Designing a nanobody against an HTH arsR-type domain-containing protein

The nanobody covers a mostly helical surface of its target, an HTH arsR-type domain-containing protein. Leucines and aromatic residues form a hydrophobic patch there, with glutamates and lysines nearby. Every structure and effect described here comes from computer prediction rather than measurement.

Target sequence: MRAVQAAKIFAAMASEPRLKILAYLSKSTMTAGEIAERFDMAKPSLSKHLSILENAGLISSVKKGKFIHYSIVEEHIVNSLDGYLQEVCPTRKPLREESAAKAKSDVED

Starting nanobody: QVQLVESGGGLVQPGGSLRLSCAASGSISGFLWVGWYRQAPGEQRESVASMGIVMPPQYADSVKGRFTISRDNAKNTVALQMNSLKPEDTAVYYCHAIGFRRRGINEYWGQGTQVTVSS

The two are predicted to dock like this:
């Protein structure tokens, strides 16, 4: 069911609020409360976005004490985007190769 | 460091047209979301036009049929064609992107370019 999972991932990323959530989670693990404060977003709307992202496998959650902590699953994002970009832009370097080269360059600077 | 740089703003008469352009400084891989926001004095920044990796362009109701967003992935640029401009379109226009870079997803904003629609 690769096609069904890919469609789920792209649908989850077809939302500016969800991409902003992913951008924040790229920097650190956060609770729902911490995310809500940054977006000035009502808790029911945020819960819906987090559910969509988690169901697509783009984030994961762990209960620590009384709070649930969310983390990005970057590998799933990279693998899905590389497949899509190769189909629409065949001459483009894979994102995982570009990302690795940039991370190495940034560290050396 | 990636920065977005807007150009094409200026003063124009009602009914006129402008084309805004946004270029990325440095290398950007994986533009997942690109768009334009605007902010008039004393108001909150609002989304004007946007597009995702698989979604058609989306527009605020106030600009539908008048504005067109486009992007050139080969040149890493985003454009906003603004036709039939009205005084209420007067604002600072910001380029916005969310992209995959440096092993993560990052949000980027331009510095803004002033658009003034006045007689």

Residues are numbered sequentially along each chain, not by an antibody scheme. Each variant carries one nanobody mutation and is compared with the template, the best design so far.

Q: In CDR3, the backbone of R103 hydrogen bonds to target S99. What does R103->K do?

A: It is predicted to be harmless, ranking about the same, and the template stays. The lysine only grazes target E74, and the backbone bond from nanobody G104 to E74 disappears. One long, positive side chain seems about as suitable as the other.

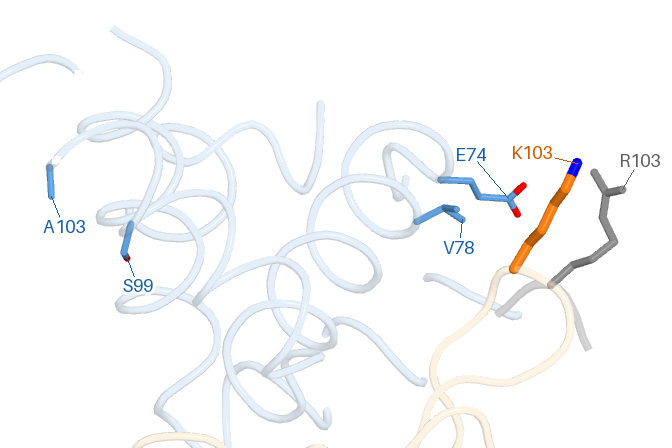
R103->K near target E74, V78, S99 and A103, with the old side chain gray, the new one orange and target residues blue. Each close-up shows one of several predicted models, with close polar atoms joined by dashes; the text counts only contacts that most of the models share.

Q: What if the same arginine, with its backbone bond to target S99, is shortened by R103->S?

A: Predicted affinity rises, and this variant becomes the template. The serine lies against target E74 and hydrogen bonds to it. The pose shifts, bringing nanobody F100 against target L81, Y84 and L85, while W33 leaves target A14 and CDR2 loses some contact with Y84. A short polar side chain may let CDR3 settle onto the hydrophobic patch.

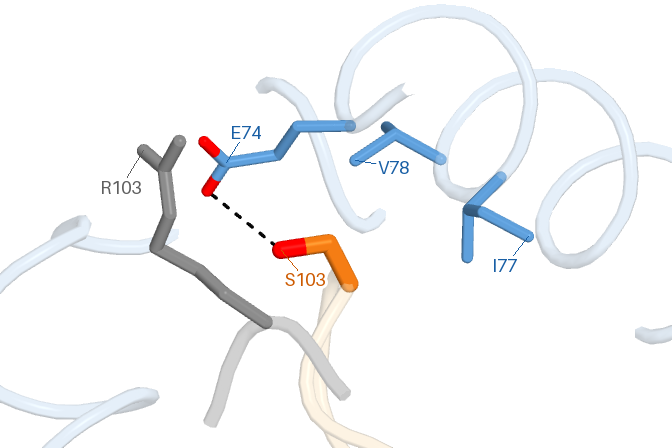
R103->S near target E74, I77 and V78, with the earlier binder laid onto the new pose.

Q: W33 in CDR1 rests on target S15, E16 and L19. How does W33->L fare?

A: It ranks far worse. Leucine keeps E16 and L19 but misses S15, and the nanobody shifts. New framework hydrogen bonds to target E16 and K20 come with the loss of F100's contacts to target Y84 and L85. Leucine probably cannot replace the broad face of tryptophan.

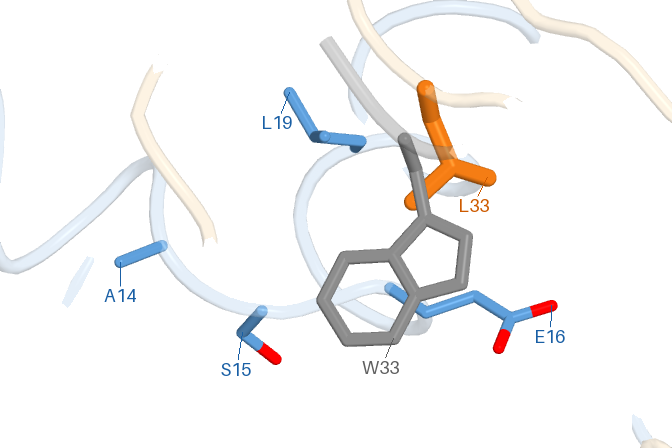
W33->L near target A14, S15, E16 and L19.

Q: I28 in CDR1 only brushes target R92. What follows from I28->D?

A: Predicted affinity falls. The aspartate finds no lasting partner, despite the chance of pairing with arginine. The pose moves, and nanobody F100 loses target Y84. Isoleucine may help shape CDR1, though its sparse target contacts leave the cause uncertain.

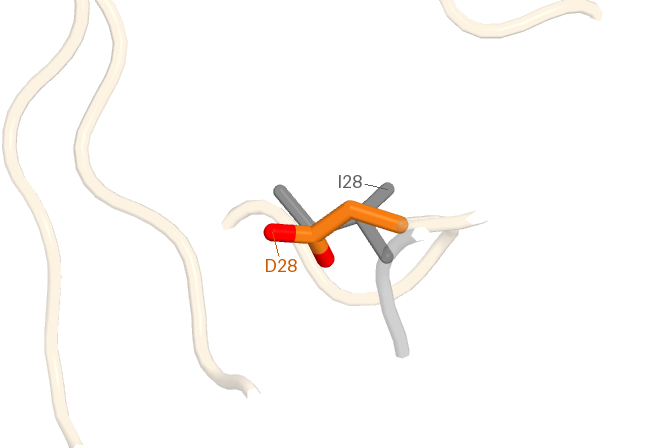
I28->D, with no target residue close enough to be drawn.

Q: S103 sits against target E74 and hydrogen bonds to it. What is the effect of S103->G?

A: The mutation is predicted to be harmful. Glycine makes only glancing contact with target E74, S99 and K102, and in the shifted pose nanobody F100 leaves target Y84. Smallness alone evidently does not explain serine's advantage; its hydroxyl, or its less flexible backbone, probably matters.

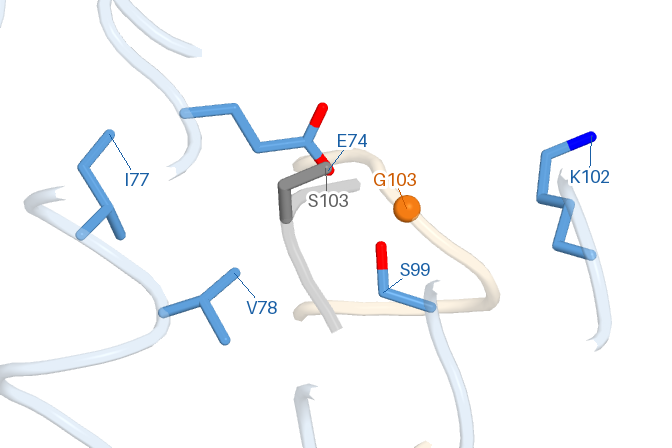
S103->G near target E74, I77, V78, S99 and K102.

Q: I105 in CDR3 nestles against target L22 and A23, and its backbone bonds to S26. What happens with I105->R?

A: Predicted affinity falls sharply, and the model finds no reliable binding arrangement. A long, charged side chain is likely a poor match for this small nonpolar site.

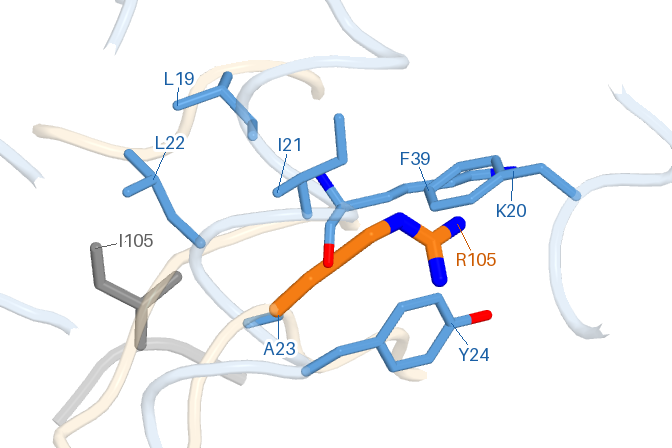
I105->R laid onto the earlier design's pose, near target L19, K20, L22 and A23.

Q: L32 in CDR1 contacts target L19, L81 and Y84. How does its isomer compare in L32->I?

A: The variant ranks far worse and cannot be placed on the target with confidence. Isoleucine is about as hydrophobic but branches closer to the backbone, which suggests that shape matters here.

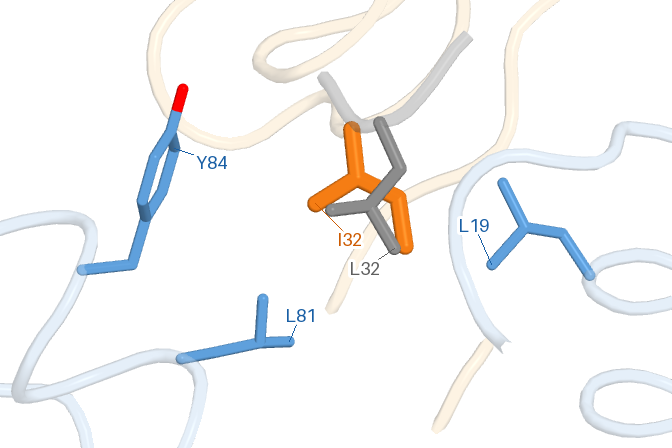
L32->I near target L19, L81 and Y84.

Q: R102 in CDR3 lies along target V78, A100 and A103 and hydrogen bonds to the backbone of E98. What does R102->L bring?

A: It is predicted to be harmful. Leucine gives up these contacts and only skims target E74, while nanobody R101 and F100 lose contact with target D106 and Y84, respectively. Arginine probably offers both a long stem for packing and a polar tip for bonding.

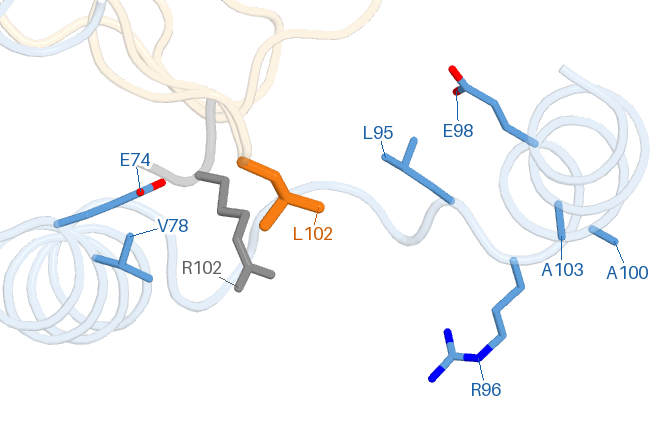
R102->L near target E74, V78, E98, A100 and A103.

Q: Return to L32, among target L19, L81 and Y84. What does an aromatic ring do in L32->F?

A: Predicted affinity drops steeply, with no trustworthy pose. The ring may be too bulky. Together with the isoleucine result, this points to a site that fits leucine closely and needs more than hydrophobicity.

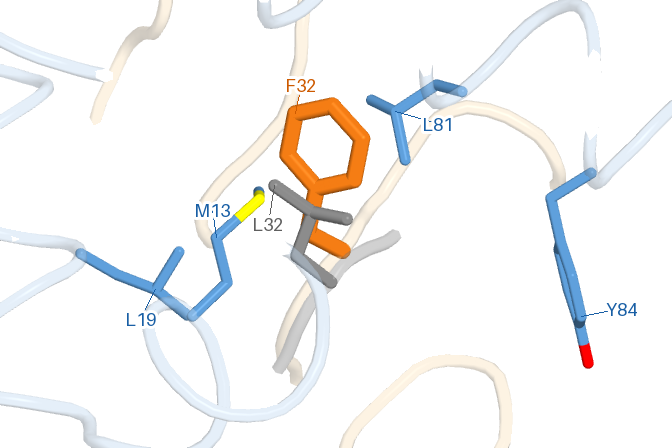
L32->F near target M13, L19, L81 and Y84.

Q: S29 in CDR1 lightly touches target L85, R92, L95 and E98. How does S29->G rank?

A: It ranks worse. The glycine backbone gains a hydrogen bond to target R92, but the pose shifts and nanobody F100 loses target Y84 and L85. The new bond may not make up for that lost packing.

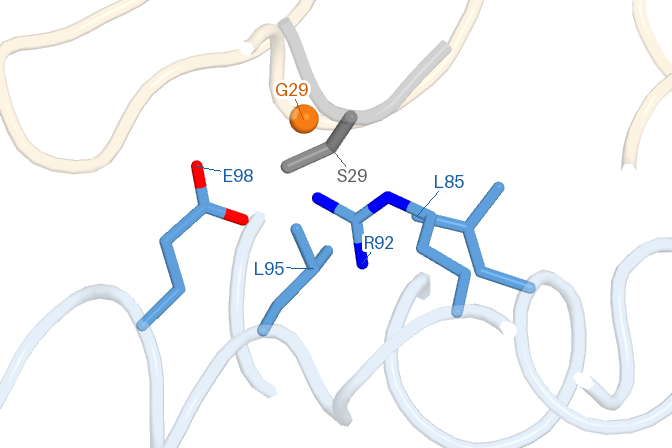
S29->G near target L85, R92, L95 and E98.

Q: I105 meets target L22 and A23 with its side chain and S26 with its backbone. What comes of I105->W?

A: The mutation is predicted to be very harmful, leaving the placement of the nanobody uncertain. Tryptophan is largely nonpolar but, like arginine, much bigger than isoleucine, so limited room could explain both results.

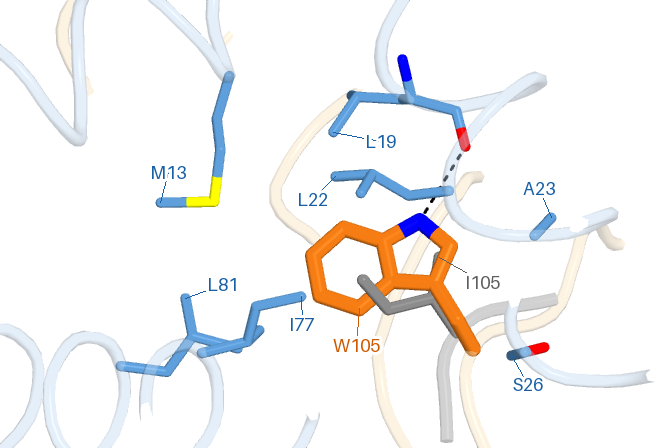
I105->W near target L19, L22, A23, S26, I77 and L81.

Q: I98 in CDR3 leans on target L19. What is the outcome of I98->K?

A: It ranks far worse, and no dependable complex emerges. Although target E16 is nearby, lysine would bring a charge next to hydrophobic L19 and positive K20, which is probably costly.

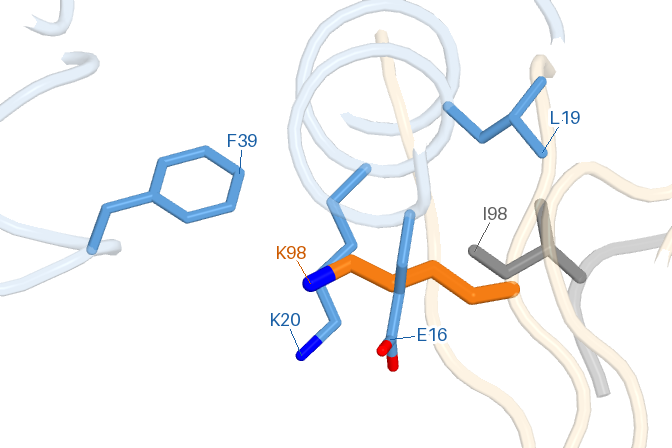
I98->K laid onto the earlier design's pose, near target E16, L19, K20 and F39.

Q: S29 has only faint contact with target L85, R92, L95 and E98. What about enlarging it with S29->F?

A: Predicted affinity falls. Phenylalanine rests against target L95 and E98 and bonds to R92 through its backbone. However, nanobody F100 loses target Y84 and L85, and R101 loses its salt bridge to target D106. As with glycine, local gains seem to come at the expense of CDR3.

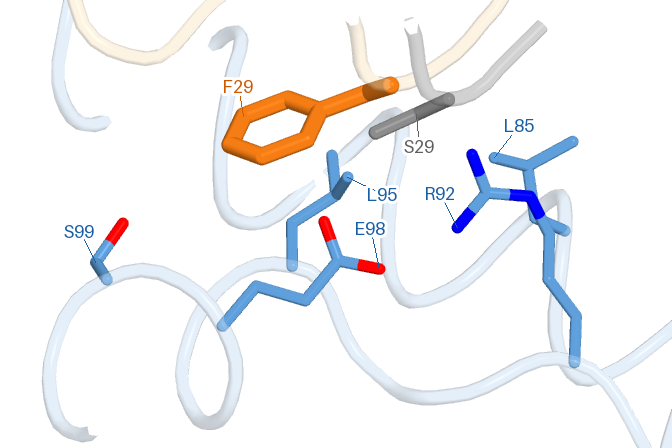
S29->F near target L85, R92, L95, E98 and S99.

Q: W33 covers target S15, E16 and L19. What does a different aromatic do in W33->F?

A: A large loss of affinity is predicted, and the model cannot settle on a convincing pose. Aromatic character alone appears insufficient. Both phenylalanine and leucine lack the size of the indole ring and its NH group.

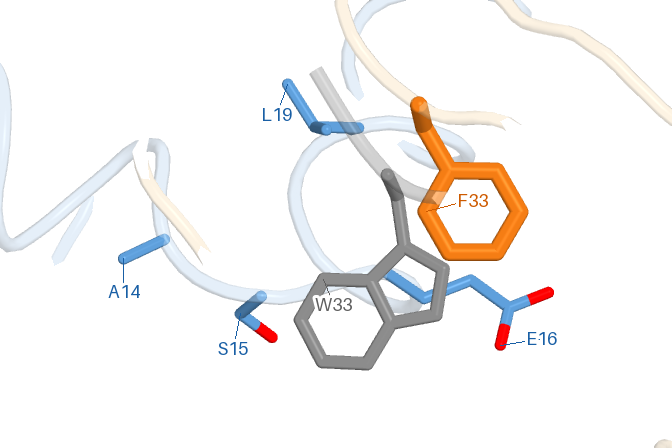
W33->F near target A14, S15, E16 and L19.

Q: I98 touches target L19. How does a larger hydrophobic residue perform in I98->F?

A: The variant ranks worse, though less severely than with lysine. The ring reaches target E16, L19, K20 and A23, but the nanobody shifts and F100 trades target Y84 and L85 for I77 and V78. The site seems to prefer a nonpolar residue compact enough to preserve the pose.

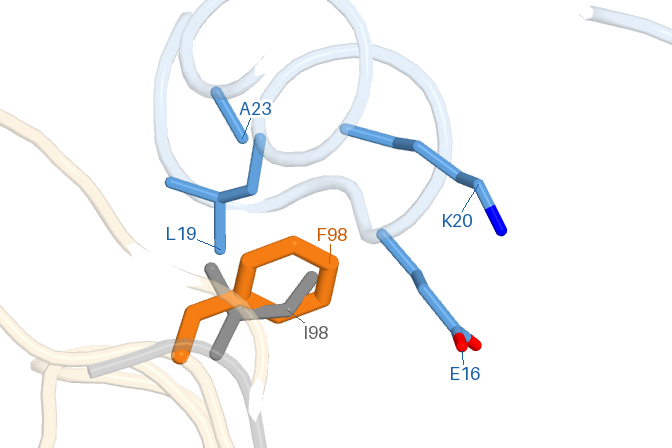
I98->F near target E16, L19, K20 and A23.

Q: R101 in CDR3 forms salt bridges with target E98 and D106, touches A103 and sits near the like charge of K102. What does R101->H do?

A: It is predicted to be harmful. Histidine holds no stable target contact, the pose changes, and nanobody F100 parts from target Y84 and L85. Shorter and mostly neutral, histidine probably cannot engage the acidic residues, a loss that outweighs any relief from repulsion.

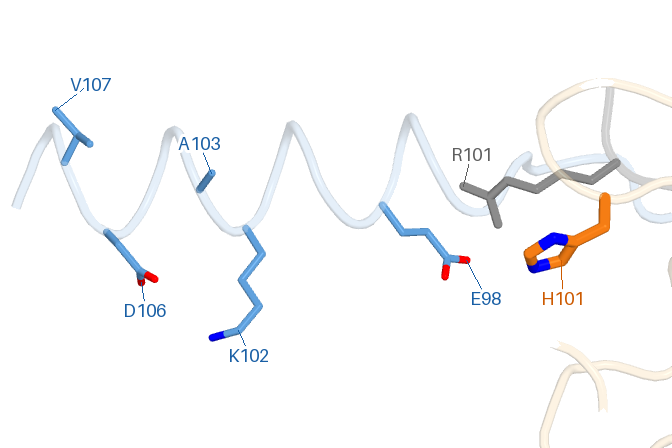
R101->H near target E98, K102, A103, D106 and V107.

Q: G104 in CDR3 just grazes target S26 and V107. How does G104->L turn out?

A: Predicted affinity rises greatly, and this variant becomes the template. Leucine fits against target S26, K104 and V107. Elsewhere, nanobody S27, V54 and R101 gain packing with target D106, F10 and E98, respectively. The side chain likely fills space that glycine leaves empty, bridging separate parts of the target.

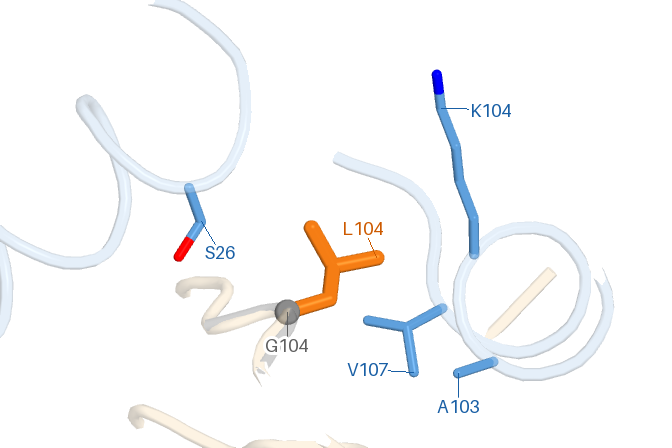
G104->L near target S26, A103, K104 and V107.

Q: In this template, W33 still lies on target S15, E16 and L19. What results from W33->R?

A: It ranks far worse and yields no credible pose. Arginine could in principle pair with E16, but like leucine and phenylalanine it lacks the broad double ring that this surface appears to favor.

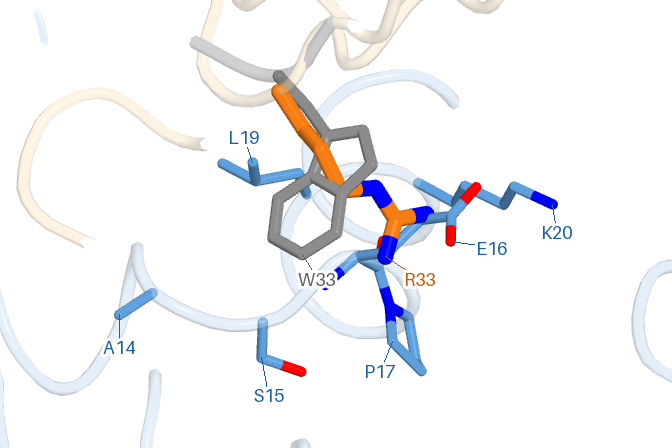
W33->R laid onto the earlier design's pose, near target A14, S15, E16, L19 and K20.

The best design overall carries R103->S and G104->L. It ranks far better than the starting nanobody, and its interface is predicted with confidence.

Final nanobody: QVQLVESGGGLVQPGGSLRLSCAASGSISGFLWVGWYRQAPGEQRESVASMGIVMPPQYADSVKGRFTISRDNAKNTVALQMNSLKPEDTAVYYCHAIGFRRSLINEYWGQGTQVTVSS

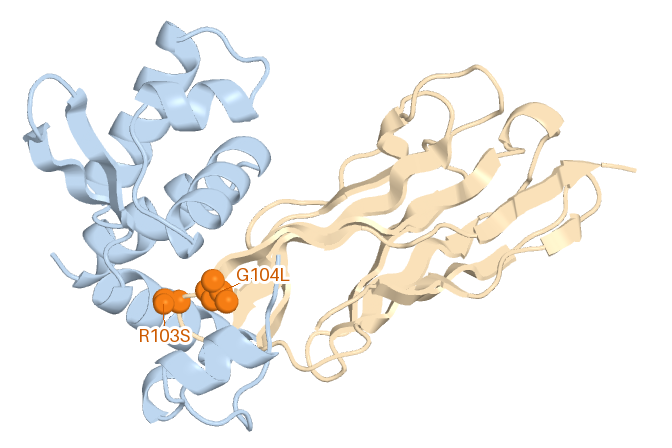
The whole final complex, with the target pale blue, the nanobody pale orange and side chains that differ from the start as orange spheres.

What does this target want from a binder? The predictions favor closely fitted hydrophobic residues around target L19, L22, A23, L81 and Y84. On the nanobody, that means leucine at 32, tryptophan at 33 and compact isoleucines at 98 and 105. Nanobody F100 is never mutated, but its contact with target Y84 vanishes in many lower-ranking variants, so it looks worth preserving.

Along CDR3, the predictions favor arginine at 101 for target E98 and D106, and arginine at 102 for packing and a bond to the target backbone. They also favor serine at 103 for target E74 and leucine at 104 to fill the space by target S26, K104 and V107.

They disfavor charge or extra bulk at nanobody 98 and 105, even conservative swaps at 32 and 33, and the changes tried at 28 and 29. In these models, a new contact is worth having when it leaves the hydrophobic packing and the CDR3 salt bridges in place.